Interviewer: The target is a bacterial toxin: MKSKIIYRFDPEKNTLLINKRGISFEEIISILEATGPIDVISHPNIKKYPKQEMYVIEIDSYIYLVPFVREKNSIFLKTVFPSRKATKKYLSEVIKYV

The starting nanobody, numbered sequentially along its chain, is: EVQLLESGGGLVQPGGSLRLSCAASGRTSSIYSMGWFRQAPGKGREFVATIFVRYGRTYYGDSVKGRFTISRDNSKNTAYLQMNSLRAEDTAVYYCAAALYPWGAGREPDEYDYWGQGTQVTVSS

Modelled complex:
């Protein structure tokens, strides 16, 4: 069965992310399709980003936040960035046992 | 492609309990999340609860938090809504919904791709 294209992104932004962080939107999409996000959260700056939601994704024992917007029949991925606060929140169970 | 069948609705006294079931069939392995919404006469659909299938994370509407519990039996492809401490204002048609993609946080009706036909819950003396 042929896969439906749901996730979209800006190719120029993807190139910048690969160069800056070593992470591509293709890698993010693979995770979203395989397992989905751990969570979907609101952007903490509701004044500047009043409707901005973000995926919570784990890569190599660290949490990344992926701002996205829903288009008509797709999801547009805006960027990806690591979060120390979210890493502590979503992966703290491992720390407690050690 | 996905069919949803609700059951378990009925008439119950205030303070009572009911358990709703939503059996999914069809492309059930593609389901990302399942949720419950309700609609009272003359009102829009109100968010009740959602569950993320893979991670089991749950969210609740403010009006039901602490009284209702959503759960899922993956082996039966069935979501449940345990409703305790029922009140007259819980009277509504309850709808099961399923999403194939993470369109959002699961709190809005337009984030769901498939809907059941609904089951009536009436809380009355």
């Amino acid at each position: 069965m042929k896969s439906k294209i749901i996730y979209r992104f800006d190719p120029e932004k993807n190139t910048l992310l690969i160069n800056k962080r070593g992470i591509s939107f293709e890698e993010i999409i693979s995770i979203l399709e395989a397992t989905g996000p751990i969570d979907v959260i609101s952007h903490p700056n509701i004044k500047k980003y009043p409707k901005q939601e973000m995926y919570v994704i784990e890569i190599d024992s660290y949490i990344y936040l992926v701002p996205f917007v829903r288009e008509k029949n797709s999801i547009f991925l805006k960027t990806v960035f690591p979060s120390r606060k979210a890493t502590k929140k979503y992966l703290s169970e491992v720390i407690k046992y050690v | 492609e996905v069919q949803l069948l609700e059951s378990g609705g009925g008439l119950v006294q205030p303070g009572g309990s009911l358990r709703l079931s939503c059996a999914a069939s069809g492309r059930t392995s593609s389901i990302y999340s399942m949720g419950w919404f309700r609609q009272a006469p003359g009102k829009g659909r109100e968010f009740v609860a959602t569950i993320f299938v893979r991670y089991g994370r749950t969210y609740y509407g403010d009006s039901v938090k602490g009284r209702f519990t959503i759960s899922r039996d993956n082996s039966k492809n069935t979501a449940y809504l345990q409703m305790n401490s029922l009140r007259a204002e819980d009277t509504a048609v309850y709808y099961c919904a399923a999403a194939l993609y993470p369109w959002g946080a699961g709190r809005e009706p337009d984030e769901y791709d498939y809907w059941g036909q609904g089951t009536q819950v009436t809380v009355s003396s």

Designer: All structures and binding effects here are computed; none are measured.

Interviewer: If the Pro102Leu variant were made, would it lose grip on the target?

Designer: Yes, its predicted grip loosens sharply, leaving no reliable pose. In CDR3, the binder's Pro102 rests against target Pro37 and Tyr55, and its backbone hydrogen-bonds to that tyrosine. Proline's rigid ring probably shapes the loop for this fit.

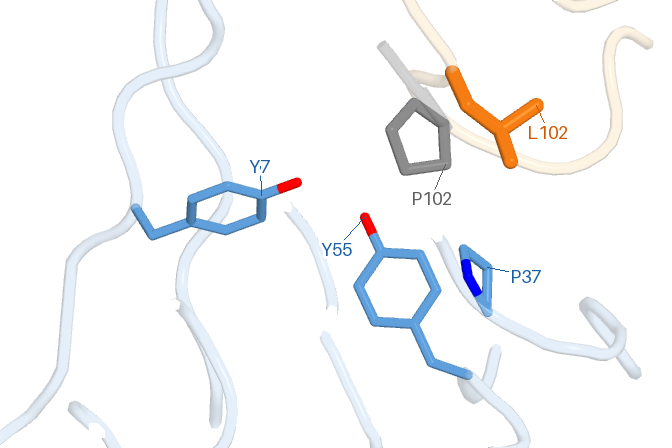
Pro102Leu near target Tyr7, Pro37 and Tyr55, with the old side chain gray, the new one orange and target residues blue. Throughout, dashed lines are the polar contacts of just the one model drawn; the discussion ignores those that don't recur across predictions.

Interviewer: Is Pro102Glu/Asp110His neutral for binding?

Designer: No, it's predicted to be very detrimental, with no dependable placement. Glutamate brings charge to proline's largely nonpolar site, while binder Asp110, also in CDR3, had a backbone hydrogen bond to target Arg70. Either swap could contribute.

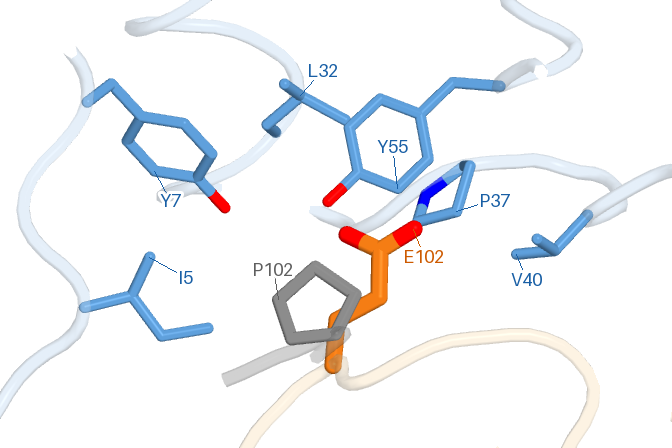
Pro102Glu near target Pro37, Val40 and Tyr55.

Interviewer: Would Tyr101Leu/Pro102Leu hurt how this binder sticks?

Designer: Yes, it's predicted to hurt badly, and the pose is uncertain. Binder Tyr101 normally leans on target Ile6. Pro102Leu is already damaging alone, so this says little about leucine at 101.

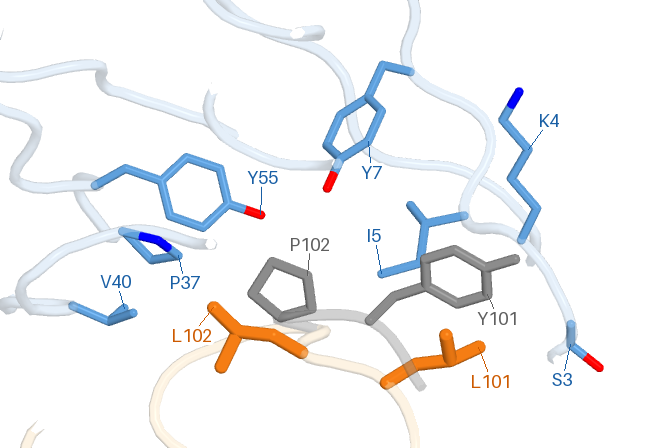
Tyr101Leu/Pro102Leu near target Ile5, Tyr7, Pro37 and Tyr55.

Interviewer: Does Arg57Glu/Pro102Ile lose affinity?

Designer: Yes, much of its predicted affinity goes, along with any trustworthy pose. In CDR2, binder Arg57 touches target Tyr90 and forms a salt bridge with Asp39, which glutamate would likely repel. The proline goes too, so the causes can't be separated.

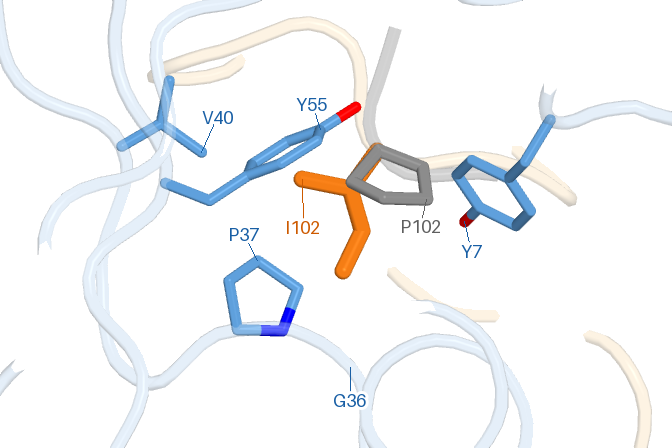
Pro102Ile, laid onto the parent's pose, near target Pro37, Val40 and Tyr55.

Interviewer: Would Phe52Tyr loosen the grip?

Designer: No, the modelled grip tightens, and this becomes the parent sequence. The CDR2 ring shifts from target Asp39 and Val40 to Ile38 and Asp39, along the same strand. The added hydroxyl shows no hydrogen bond, so the gain has no clear explanation.

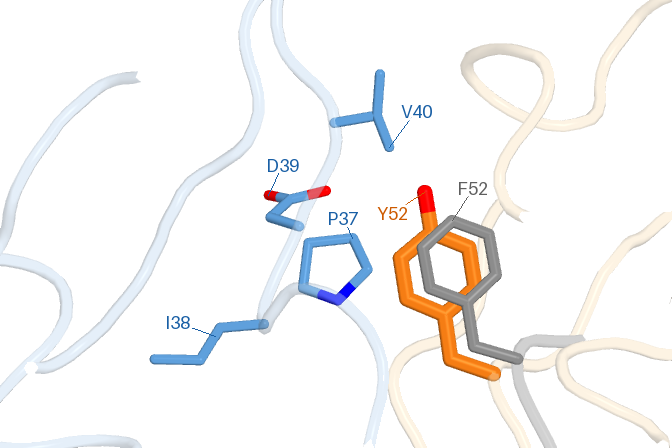
Phe52Tyr near target Ile38, Asp39 and Val40.

Interviewer: Is Tyr101Phe a neutral change?

Designer: No, it's computed to be strongly detrimental. The ring slides from target Ile6 to Ile5, as does binder Trp103. Binder Tyr52 gains hydrogen bonds to target Asp39 and Val40, but packing on target Thr35 and Gly36 is lost. Removing the hydroxyl seems to reseat the binder.

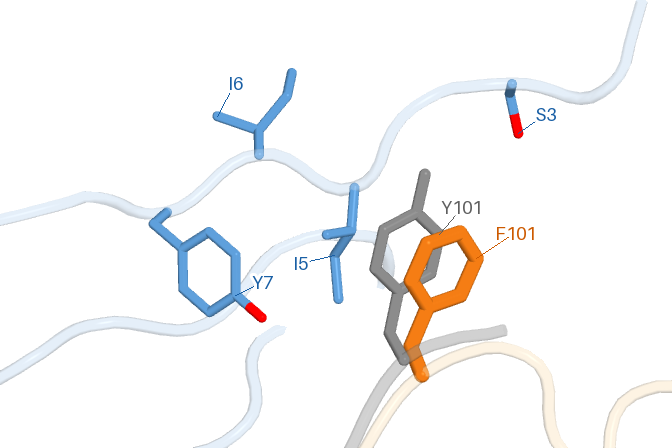
Tyr101Phe near target Ile5, Ile6 and Tyr7.

Interviewer: Would Arg54Asn/Ala105Lys hurt binding?

Designer: No, it's predicted to help, and both swaps enter the parent sequence. In CDR2, Arg54 only grazed target Ala34 and Thr35; the shorter asparagine sits against Thr35 and hydrogen-bonds to its backbone. In CDR3, lysine keeps alanine's contact with target Val40, reaches the acidic Glu53 and hydrogen-bonds to Ser42. Neither swap can take sole credit.

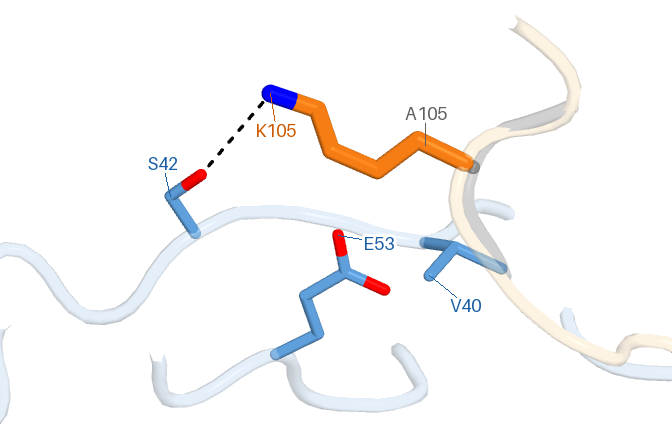
Ala105Lys near target Val40, Ser42 and Glu53.

Interviewer: Does Tyr55Asp lose affinity?

Designer: Yes, predicted affinity drops steeply, and no convincing pose emerges. The binder's own Tyr55, in CDR2, covers target Thr35, Pro37 and Ile38 and hydrogen-bonds to Thr35. A short, charged aspartate probably suits that mostly nonpolar patch poorly.

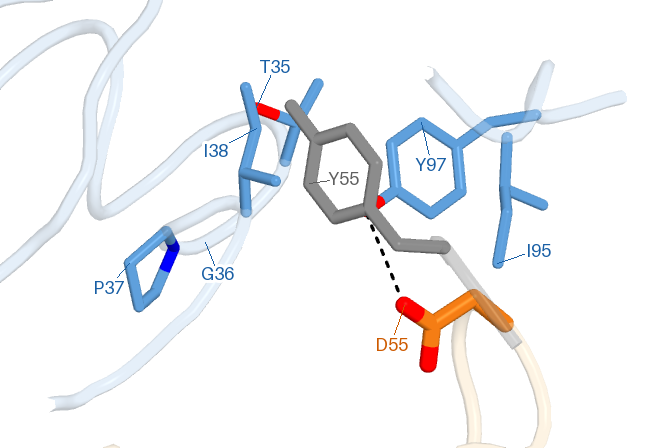
Tyr55Asp near target Thr35, Pro37 and Ile38.

Interviewer: Would Tyr55Asn/Arg57Tyr lose grip?

Designer: Yes, the predicted grip is far looser. Asparagine hydrogen-bonds to target Ile38's backbone but gives up the ring's packing. Tyrosine at 57 touches target Ile38, Asp39 and Tyr90, but lacks the parent arginine's salt bridges to Asp39 and Glu93.

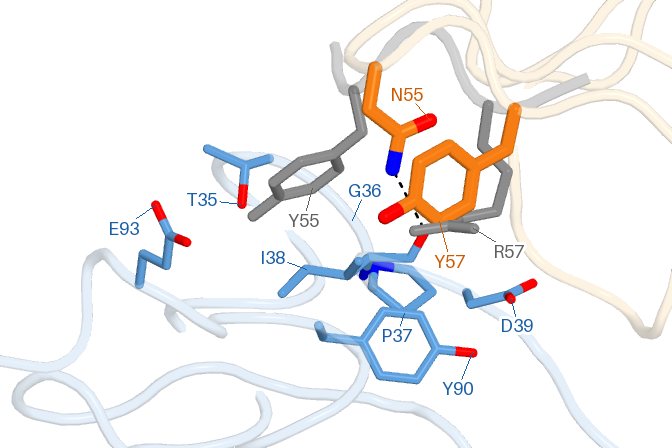
Tyr55Asn/Arg57Tyr near target Thr35, Pro37, Ile38, Asp39, Tyr90 and Glu93.

Interviewer: Is Arg57Tyr neutral on its own?

Designer: No, it's predicted to be highly detrimental. Tyrosine lies against target Ile38 and Tyr90, but both salt bridges and a hydrogen bond to Ile38's backbone disappear. Binder residues 52, 54 and 55 also lose packing. This acidic spot apparently favors positive charge.

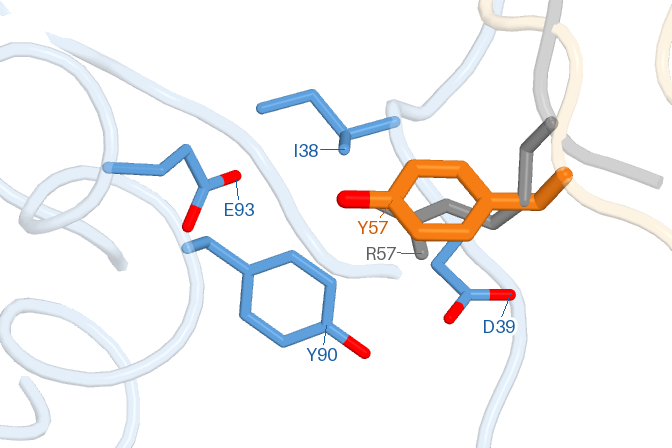
Arg57Tyr near target Ile38, Asp39, Tyr90 and Glu93.

Interviewer: Would Trp103Val hurt how it sticks?

Designer: Yes, it's predicted to hurt. This CDR3 tryptophan spans target Ile6, Arg70, Asn73, Ser74 and Ile75, whereas valine reaches only Arg70 and Ile75. Binder Tyr101 also slips from target Ile6 to Ile5. Valine looks too small for the site.

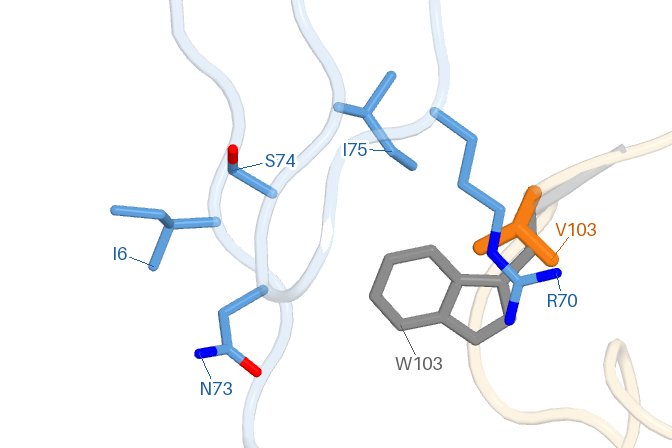
Trp103Val near target Ile6, Arg70, Asn73, Ser74 and Ile75.

Interviewer: Does Tyr55Leu give up affinity?

Designer: Yes, the computed loss is large. Leucine retains target Ile38 but loses Thr35 and Pro37, and binder Trp103 leaves target Ile6. Being hydrophobic seems insufficient; a flat ring may matter, since aromatics stack well on proline.

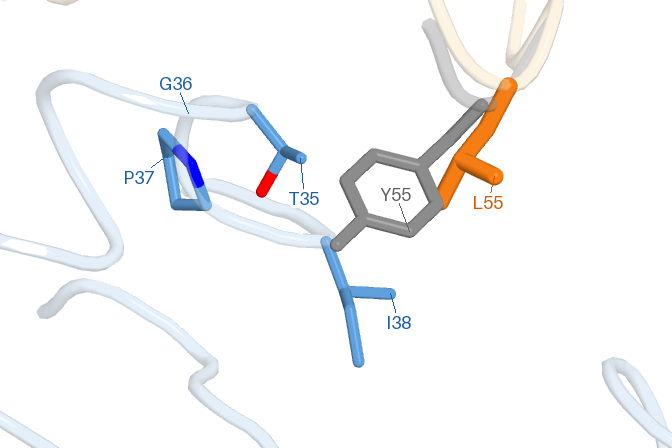
Tyr55Leu near target Thr35, Pro37 and Ile38.

Interviewer: Would Tyr52Ile/Gly104Asp weaken the grip?

Designer: Yes, severely in the prediction, with no settled pose. Isoleucine replaces the ring beside target Ile38 and Asp39. In CDR3, Gly104 just brushes target Val40, Glu53 and Phe68, so aspartate might crowd them or repel Glu53. Either swap could be responsible.

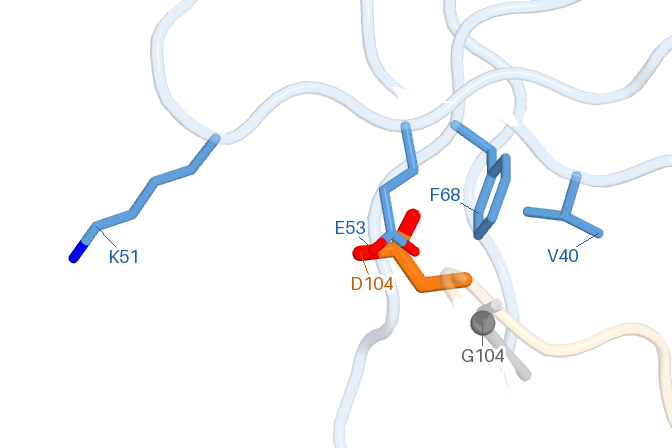
Gly104Asp, laid onto the parent's pose, near target Val40, Glu53 and Phe68.

Interviewer: Is Lys105Ile neutral?

Designer: No, it's predicted to be detrimental. Isoleucine touches target Val40, Ile41, Ser42 and Glu53, and its backbone hydrogen-bonds to Glu53. But the bond to Ser42 goes, and binder Asn54 and Tyr55 lose contacts with target Thr35. Extra packing apparently can't replace lysine's charged tip.

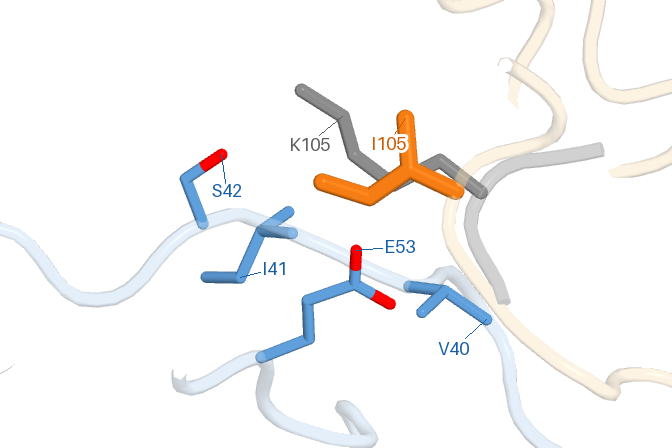
Lys105Ile near target Val40, Ile41, Ser42 and Glu53.

Interviewer: Would Tyr59Ala hurt binding?

Designer: Yes, it's expected to hurt. This CDR2 tyrosine presses against target Asp39 and hydrogen-bonds to it, while alanine makes no lasting contact. Binder Tyr52 also loses target Ile38 and Asp39, suggesting that Tyr59 helps seat the loop.

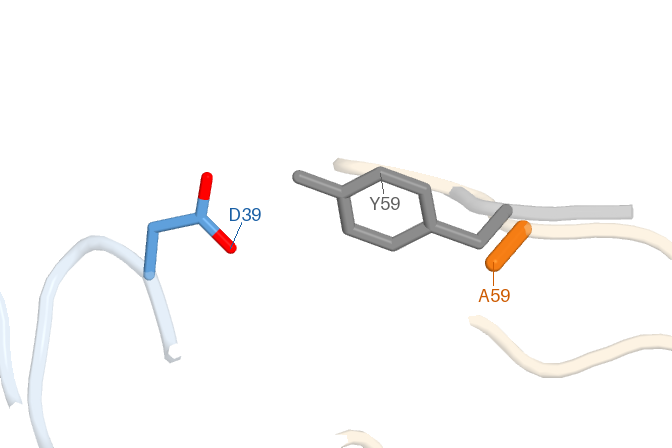
Tyr59Ala near target Asp39.

Interviewer: Does Lys105Gly/Glu111Val lose affinity?

Designer: Yes, predicted affinity falls heavily, and the placement is unreliable. Glycine removes the side chain that reached target Val40, Ser42 and Glu53, and may loosen CDR3. Binder Glu111 only skims target Arg70, but its charge could still matter.

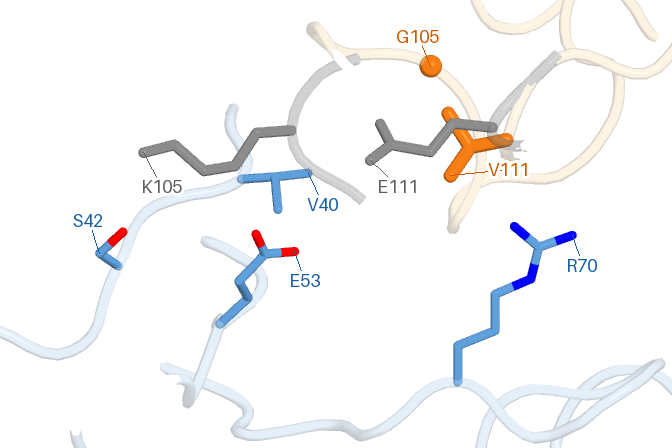
Lys105Gly/Glu111Val, laid onto the parent's pose, near target Val40, Ser42, Glu53 and Arg70.

Interviewer: Would Tyr55Phe lose grip?

Designer: No, the predicted grip stays about the same, and the parent sequence keeps tyrosine. Phenylalanine loses the hydrogen bond to target Thr35 but still covers Thr35, Pro37 and Ile38. The ring seems to matter more than the hydroxyl.

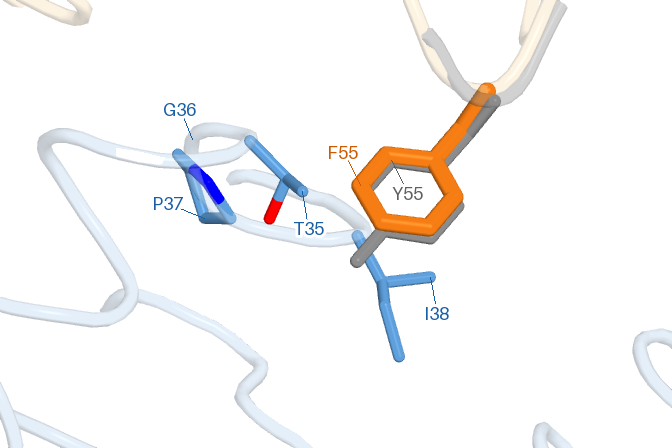
Tyr55Phe near target Thr35, Pro37 and Ile38.

Interviewer: Is Tyr52Ser neutral?

Designer: No, it's predicted to be beneficial, and it joins the parent sequence. Tyrosine lay against target Ile38 and Asp39, serine makes no persistent contact, and binder Tyr55 lets go of target Thr35. The contacts don't explain this gain.

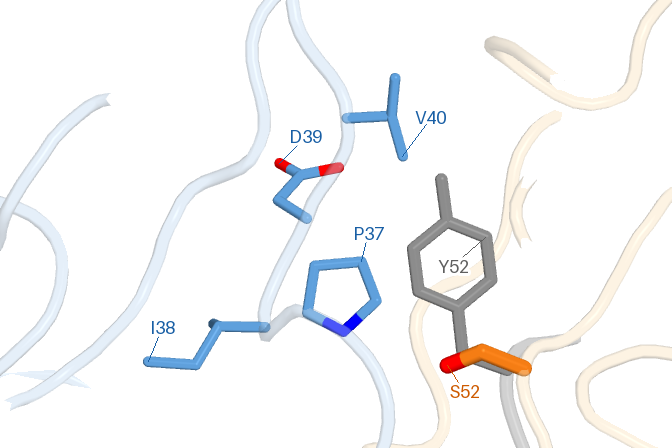
Tyr52Ser near target Ile38, Asp39 and Val40.

Interviewer: Would Arg57Lys hurt how it sticks?

Designer: No, the prediction shows no real effect, and arginine stays. Lysine keeps the packing and salt bridge with target Asp39 while losing Tyr90 and Glu93, suggesting that the pairing with Asp39 matters most.

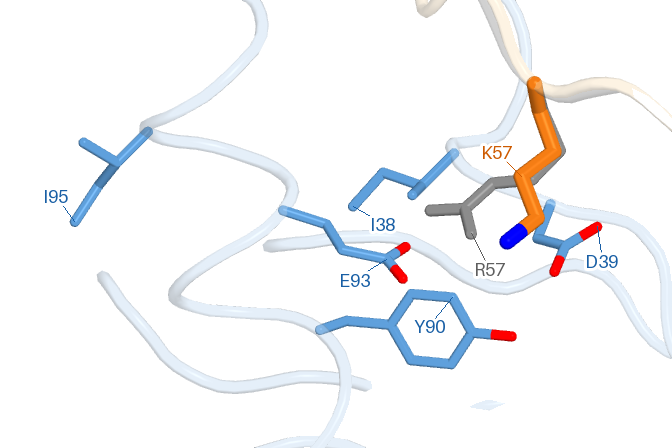
Arg57Lys near target Asp39, Tyr90 and Glu93.

Interviewer: Which design comes out best overall?

Designer: The one carrying Phe52Ser/Arg54Asn/Ala105Lys, predicted to bind far better than the start, with a confidently modelled interface: EVQLLESGGGLVQPGGSLRLSCAASGRTSSIYSMGWFRQAPGKGREFVATISVNYGRTYYGDSVKGRFTISRDNSKNTAYLQMNSLRAEDTAVYYCAAALYPWGKGREPDEYDYWGQGTQVTVSS

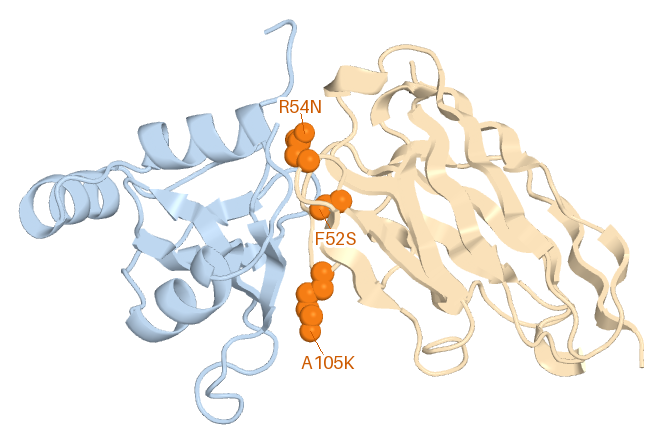
The final complex, with the target pale blue, the binder pale orange and side chains that differ from the start as orange spheres.

Interviewer: What does this target want from a binder?

Designer: In CDR2, the predictions favor an aromatic ring at 55 over target Pro37 and Ile38, a positive side chain at 57 for target Asp39, and Tyr59 hydrogen-bonding to that same aspartate. Position 52 needs no ring. Asn54 meets target Thr35, though its separate benefit is unknown.

In CDR3, they favor Tyr101, hydroxyl included, on target Ile6; Pro102 against target Pro37 and Tyr55; a broad Trp103 reaching from target Ile6 to Ile75; and Lys105 beside target Ser42 and Glu53.

They disfavor replacing the binder's Pro102, removing the ring at 55, shrinking 59 or 103, and trading the positive charges at 57 or 105 for uncharged packing.